Researcher: A tryptophan stands out at the site on our target, a DUF1569 domain-containing protein from Bacteroidota.

The target sequence is MTNRSLQKLQSLLLEIESNIINKNIKDSSISKATVGWQLDHSLKVFNVVCEVLAESNPSDYSSKLNTKRWLIFTLGTFPRGRAKAPQKVVSKNINISEKELHQRLERAKTGLNIIKTLEPHAFFKHHVFGNLSKKQTMRFLEIHTNHHLKIVREILCSH

The starting minibinder, 87 residues long, is QGYMLAFNDNYPAIFVNGRIYRLKRENAKPITLTPEQRRLIDPDLEASMVGLTDDEVDLEIDGKGYRFKLSDAEEISEREFVLQYPL

This is the structural model for those sequences.
Amino acid sequence: MTNRSLQKLQSLLLEIESNIINKNIKDSSISKATVGWQLDHSLKVFNVVCEVLAESNPSDYSSKLNTKRWLIFTLGTFPRGRAKAPQKVVSKNINISEKELHQRLERAKTGLNIIKTLEPHAFFKHHVFGNLSKKQTMRFLEIHTNHHLKIVREILCSH
Amino acid sequence: QGYMLAFNDNYPAIFVNGRIYRLKRENAKPITLTPEQRRLIDPDLEASMVGLTDDEVDLEIDGKGYRFKLSDAEEISEREFVLQYPL
């Protein structure tokens, strides 16, 4: 049900919010980036994806078979090797403020509410997974956000 | 103020004074790192920003120094950055 996916995304945003106070915590054995980077990156992607989805023209939607999408969405997790590539170089950007994180979070909550009103064939074009419908895009956001929150949980558990 | 944001093998991305720049590695000029620049290397990163002027940025990549002209860089939006440097 769409309501269950919405509730999961809302729960993930609440978890992001609860960890803003932990933003400066880091454990290099788990990730070269701080907790704050994980939160900020998750929200940036969340917000851009919501915007792209809202801007799409549903009449342009077309979907093709995609074995990688089927596998990843069935497993509900990204491969461990791919998770490291975009994080190879993370600056010493420790100036991600609580204010900026809260602003991105409020934008994400607004974007999630807008998703409710979109047609089923509003879509997000992903460079690997192809055109993701509204429902598939919500699933992508769950997988992506939870991927980074797993890293946050590991950092905090070892800290 | 400047940071490395992300490293795509051919297109490093940096943040300088509120703007995001995509650099082209093919435009880099090799340089010899000074002792002062070597002290700025972060061993936890695959690339470090080790110099920044109004016109140029120096990066360390895999132990080697590289100089980029900002005039050769493409300024990109946060949206373009997120879409081009996923995960």
């Amino acid at each position: 049900m769409t309501n269950r996916s919405l509730q999961k995304l809302q729960s993930l945003l609440l978890e992001i919010e609860s960890n803003i106070i932990n933003k400066n915590i880091k454990d290099s054995s788990i990730s070269k980036a701080t907790v704050g980077w994980q939160l900020d990156h998750s929200l940036k992607v969340f917000n851009v994806v919501c915007e792209v989805l809202a801007e799409s023209n549903p009449s342009d939607y077309s979907s093709k078979l995609n074995t990688k999408r089927w596998l990843i969405f069935t497993l509900g997790t990204f491969p461990r090797g791919r998770a490291k590539a975009p994080q190879k170089v993370v600056s010493k950007n420790i100036n991600i403020s609580e204010k900026e994180l809260h602003q991105r979070l409020e934008r994400a909550k607004t974007g999630l509410n807008i998703i409710k009103t979109l047609e089923p064939h509003a879509f997000f074009k992903h460079h690997v997974f192809g055109n993701l419908s509204k429902k598939q895009t919500m699933r992508f956001l769950e997988i992506h956000t939870n991927h980074h929150l797993k890293i946050v949980r590991e950092i905090l558990c070892s800290h | 103020q400047g940071y490395m944001l992300a490293f795509n093998d051919n297109y490093p991305a940096i943040f300088v004074n509120g703007r995001i720049y995509r650099l082209k590695r093919e435009n880099a000029k090799p340089i010899t790192l000074t002792p002062e620049q070597r002290r700025l290397i972060d061993p936890d990163l695959e690339a470090s920003m080790v110099g920044l002027t109004d016109d140029e940025v120096d990066l360390e990549i895999d132990g080697k120094g590289y100089r980029f002209k900002l005039s050769d860089a493409e300024e990109i939006s946060e949206r373009e950055f997120v879409l081009q440097y996923p995960l």

How are replacements judged?

Modeller: Every structure and effect on binding is computed by a prediction model, not measured. Each candidate is compared with its parent, the best design so far.

Researcher: What does L45->W/L87->W do in the binder's loops?

Modeller: Neither leucine has assignable contacts, since the starting design has no reliable placement. Predicted stability is essentially unchanged. The placement stays uncertain, and the start remains the parent.

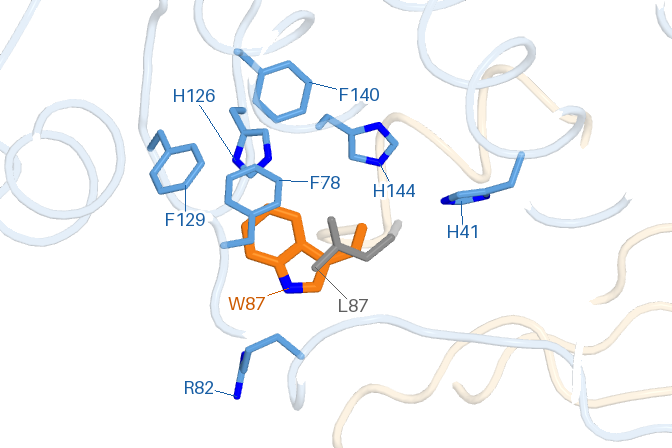
L87->W is shown with target H41, H126 and F140, the old side chain gray, the new one orange and target residues blue. In every panel, a dashed line is a polar contact in that particular model; the discussion ignores those that don't recur across predictions.

Researcher: And M4->A/S48->D, in the first and fourth strands?

Modeller: Again there are no prior contacts to compare. The pair is predicted to stabilize the complex and becomes the parent. The binder now has a defined position, but neither new residue steadily touches the target, so contacts don't explain the gain.

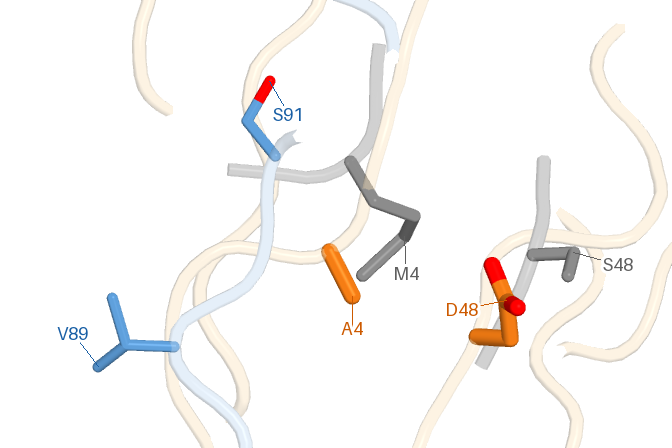
M4->A/S48->D is shown with target V89 and S91.

Researcher: What about L5->A/E78->F/L83->P?

Modeller: L5, in the first strand, grazes target V89 and V90. On the binder's second helix, E78 lies against target K44 and forms a salt bridge with R104, while L83 rests on target V48 and V52. This candidate is predicted to destabilize the complex greatly. No reliable placement survives; a lost charge pair or a proline-disrupted helix could be responsible.

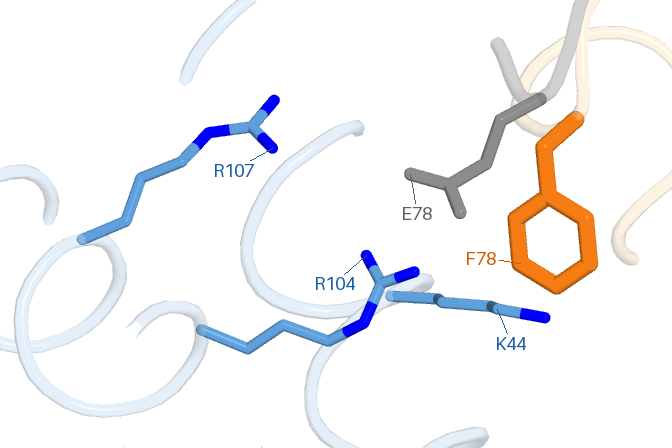
E78->F is overlaid on the parent's pose beside target K44, R104 and R107.

Researcher: How does E46->T/R79->H/L87->T fare?

Modeller: Loop residue E46 brushes target K88. Helical R79 touches target V48 and pairs with E51 and E55, and L87's backbone hydrogen-bonds to target H41 and H144. A large destabilization is predicted, and the pose becomes uncertain. Histidine, shorter and mostly neutral, probably cannot keep arginine's salt bridges, though its effect isn't isolated.

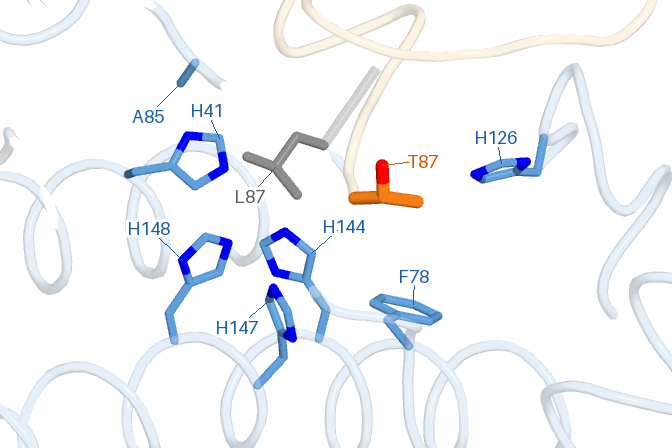
L87->T is shown with target H41, H126 and H144.

Researcher: And L45->V/A47->D/R79->M?

Modeller: L45 skims target V90, A47 in the fourth strand has no steady partner, and R79 holds the target's two glutamates. The replacements are predicted to destabilize the complex sharply, leaving no dependable pose. Methionine offers length without charge, which may contribute.

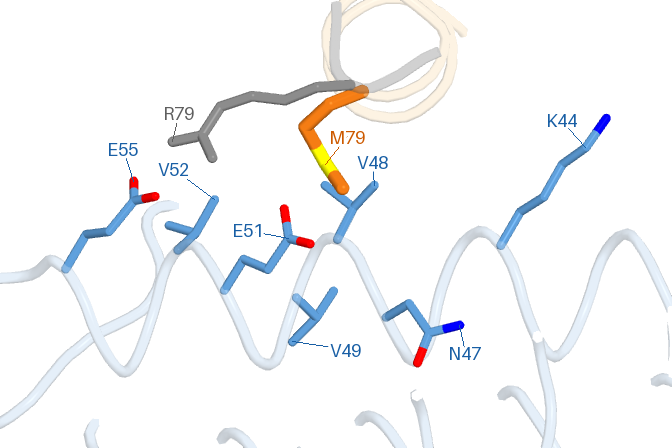
R79->M is overlaid on the parent's pose near target V48, E51 and E55.

Researcher: What happens with E46->R/E78->K/R79->I?

Modeller: E46 sits at the edge of target K88, while E78 and R79 make their salt bridges. The complex is predicted to be far less stable, with the binder's position unresolved. Plausibly, the new positive charges repel the target's basic residues, while isoleucine leaves its glutamates unpaired.

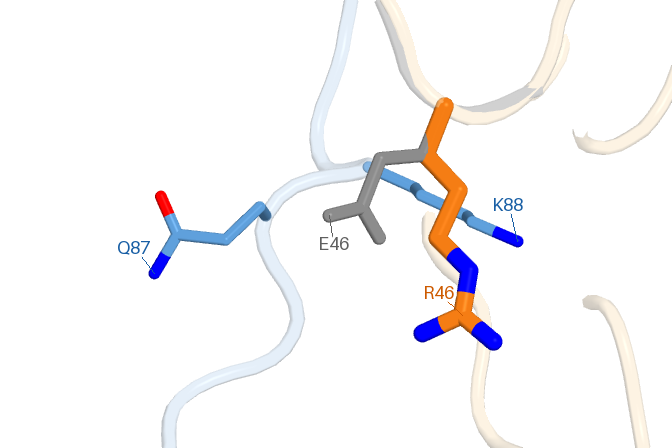
E46->R is overlaid on the parent's pose beside target Q87 and K88.

Researcher: What does E78->Y do alone?

Modeller: It replaces the glutamate touching target K44 and R104, and is predicted to destabilize the complex greatly. The defined pose disappears, suggesting that this basic patch needs a negative partner, lacks room for a ring, or both.

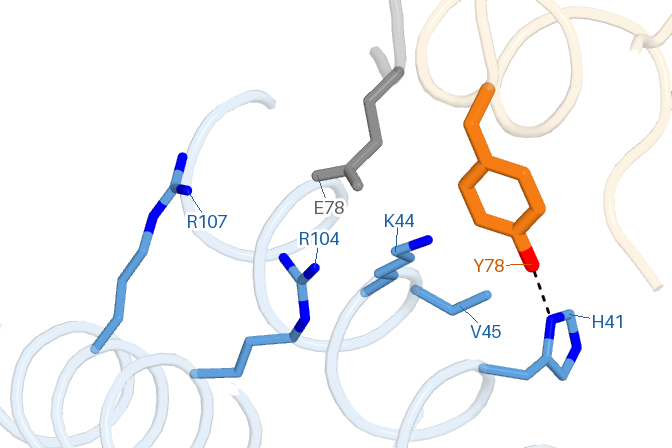
E78->Y is shown with target K44, R104 and R107.

Researcher: How about L5->F/A47->S/P86->R?

Modeller: L5 lightly touches target V89 and V90, A47 has no regular contact, and P86, ending the second helix, rests on target H127. Predicted stability hardly moves, so the parent stays. In a shifted pose, F5 and R86 meet target K88 and L87 meets target H126, apparently an even trade.

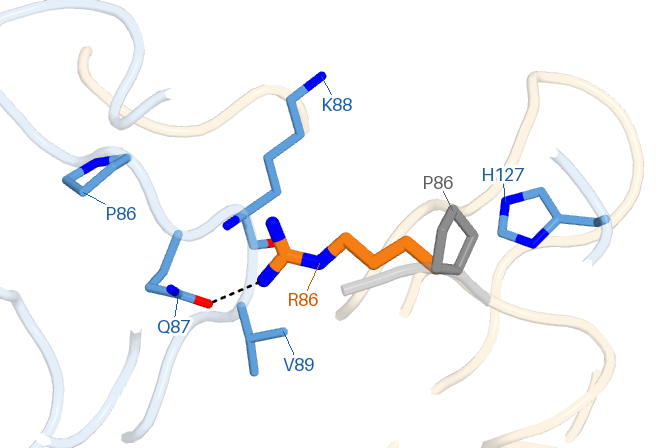
P86->R is shown with target Q87, K88 and H127.

Researcher: And L83->F by itself?

Modeller: L83 nestles against target V48 and V52. Phenylalanine is predicted to destabilize the complex severely, and no trustworthy placement remains. Both side chains are hydrophobic, so the ring's size or shape is the likely problem.

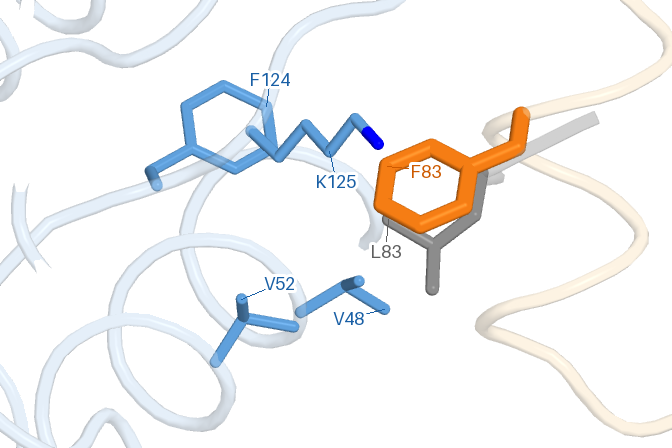
L83->F is shown with target V48, V52 and F124.

Researcher: What about E78->W?

Modeller: The glutamate again starts against target K44, paired with R104. The prediction is a large destabilization, with no settled pose. Like tyrosine, tryptophan removes the charge and adds bulk, so the same explanations probably apply.

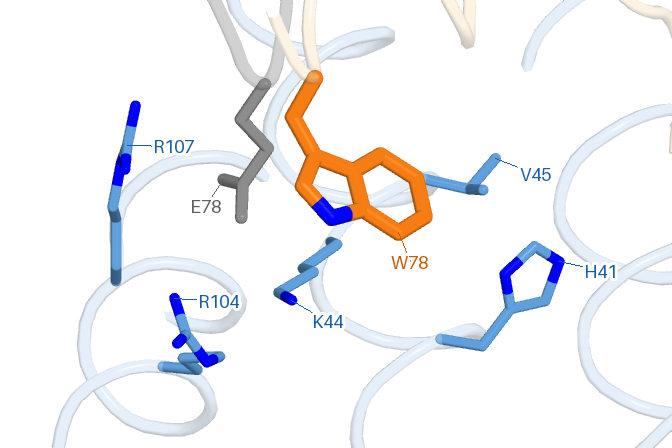
E78->W is shown with target K44, R104 and R107.

Researcher: How does D42->V/E78->H/L83->Y compare?

Modeller: Loop residue D42 touches target K32 and pairs with K92; E78 and L83 occupy the basic patch and the valine pair. Together these are predicted to destabilize the complex greatly. The pose is unresolved, consistent with the single replacements at 78 and 83, but D42's share is unknown.

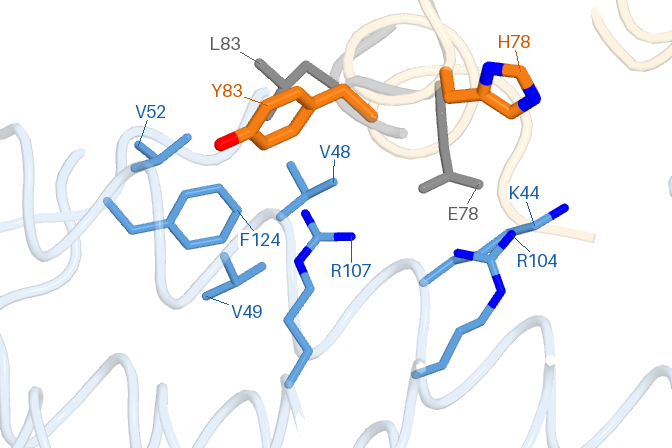
E78->H/L83->Y is overlaid on the parent's pose near target K44, V48, V52 and R104.

Researcher: What does P86->Y do?

Modeller: The proline leans on target H127. Tyrosine is predicted to stabilize the complex greatly, making this candidate the parent. The binder shifts, and Y86 lies against target H41 and V45. L87 gains target V49 and F124 plus a backbone hydrogen bond to H127, while L83 loses target V52. The ring probably fills space that proline cannot and helps seat the terminal leucine; the earlier arginine went to target K88 instead.

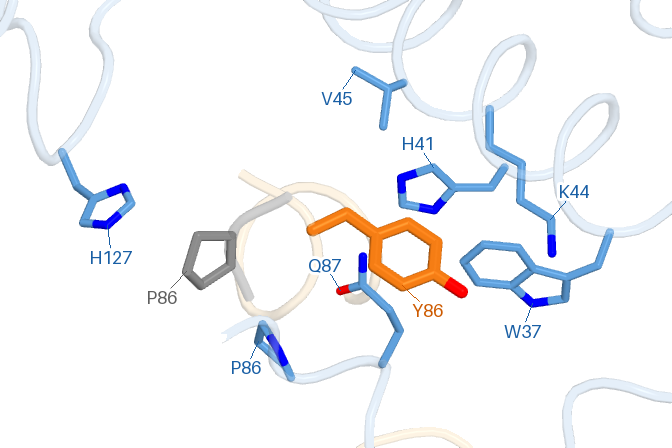
P86->Y is shown with target W37, H41, V45 and H127.

Researcher: And Q84->K, on the same helix?

Modeller: Q84 has no lasting target contact. The replacement is predicted to leave stability about the same and isn't kept. Lysine finds no partner either, which likely explains the indifference.

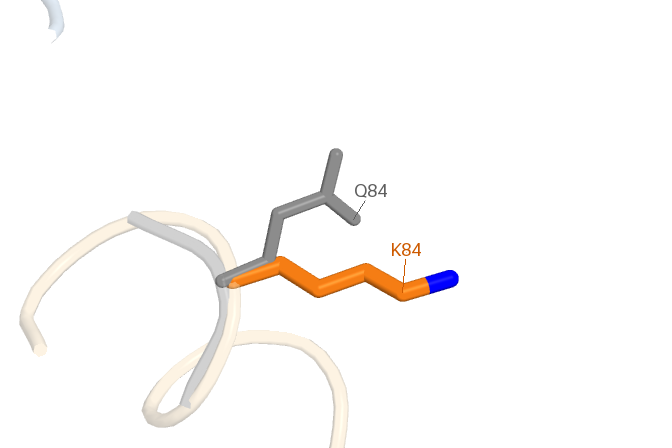
Q84->K is shown with no target residue close enough to draw.

Researcher: What about nearby F81->N?

Modeller: F81 also lacks a steady target partner. Asparagine is predicted to destabilize the complex, so it is dropped. It makes no steady contact, and binder F7 even gains target K88, so contacts don't explain the loss. Perhaps phenylalanine supports the binder's own fold.

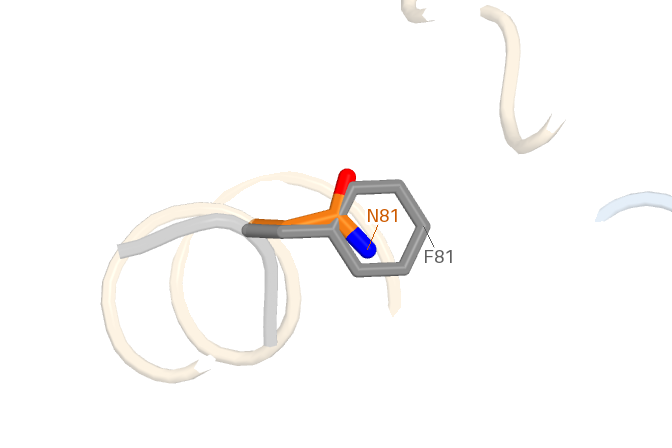
F81->N is shown with no target residue within drawing range.

Researcher: How does P12->V fare in the second strand?

Modeller: P12 doesn't steadily engage the target. Little change in stability is predicted, and the parent stays. V12 remains unengaged; binder F7 gains target K88 and V90, and N8 hydrogen-bonds to target Q87, without evident benefit.

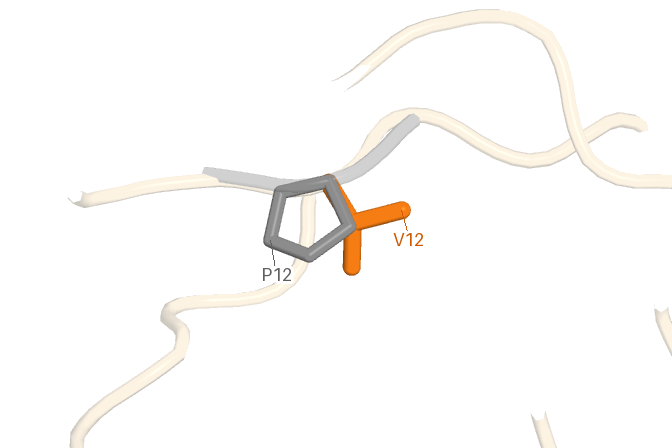
P12->V is shown with no target residue near enough to include.

Researcher: And F15->N/E60->F/D62->E?

Modeller: These lie in the second strand, the fifth strand and a loop, all without persistent target contacts. The combination is predicted to stabilize the complex and is carried forward. E62 forms a salt bridge with target K88, while N15 and F60 stay unengaged. Binder A4 gains target V90, and F7 gains target K88 and V90. Glutamate's extra reach may help, but no replacement can be credited alone.

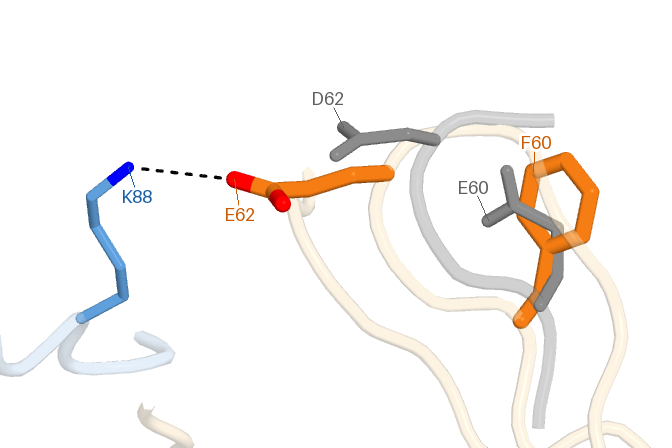
E60->F/D62->E is shown with target K88.

Researcher: What happens with L5->S/A6->E in the first strand?

Modeller: L5 now shares a backbone hydrogen bond with target V90, and A6 grazes target K88, V89 and V90. This pair is predicted to destabilize the complex. The pose shifts, S5 has no steady contact, and E6 only brushes target Q87. Binder Y3 and A4 lose target K92 and V90 respectively, and F7 loses its backbone bond to target K88. The pairing between the strands seems to come apart.

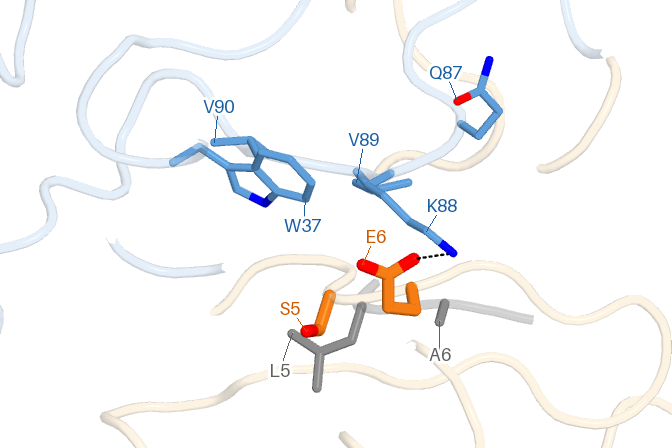
L5->S/A6->E is shown with target Q87, K88, V89 and V90.

Researcher: Which design is best overall?

Modeller: The one carrying M4->A/F15->N/S48->D/E60->F/D62->E/P86->Y. It has a confidently modelled interface and is predicted to form a far more stable complex than the start.

Its sequence is QGYALAFNDNYPAINVNGRIYRLKRENAKPITLTPEQRRLIDPDLEADMVGLTDDEVDLFIEGKGYRFKLSDAEEISEREFVLQYYL

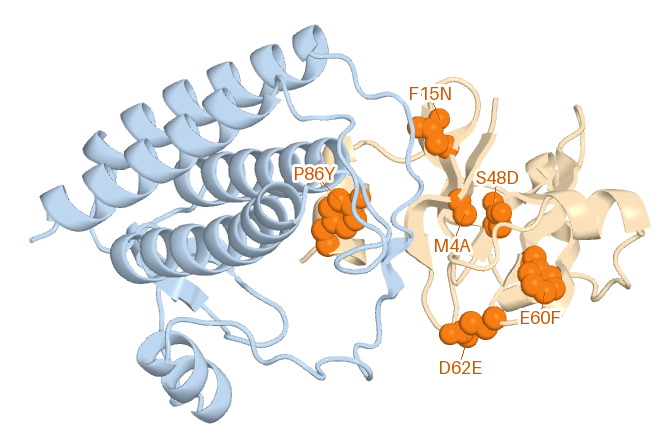
The whole final complex shows the target in pale blue and the binder in pale orange, with side chains that differ from the start as orange spheres.

Researcher: So what does this target want from a binder?

Modeller: The predictions favor a helix with a hydrophobic face and matched charges. Acidic E78 pairs with target R104, and basic R79 with target E51 and E55. Aliphatic V82 and L83 cover target V48, aromatic Y86 meets target H41, V45 and V89, and L87 sits among target V45, V49, F124 and F140.

They also favor a strand whose backbone bonds, through L5 and F7, to target V90 and K88, with aromatic Y3 against target K92 and I94. Around it, the binder's acidic D44, D48 and E62 pair with target K32, K92 and K88 respectively.

They disfavor aromatic rings at binder positions 78 and 83, and asparagine at 81. Removing R79's charge or making positions 5 and 6 polar also looks costly, though that evidence comes only from combined replacements.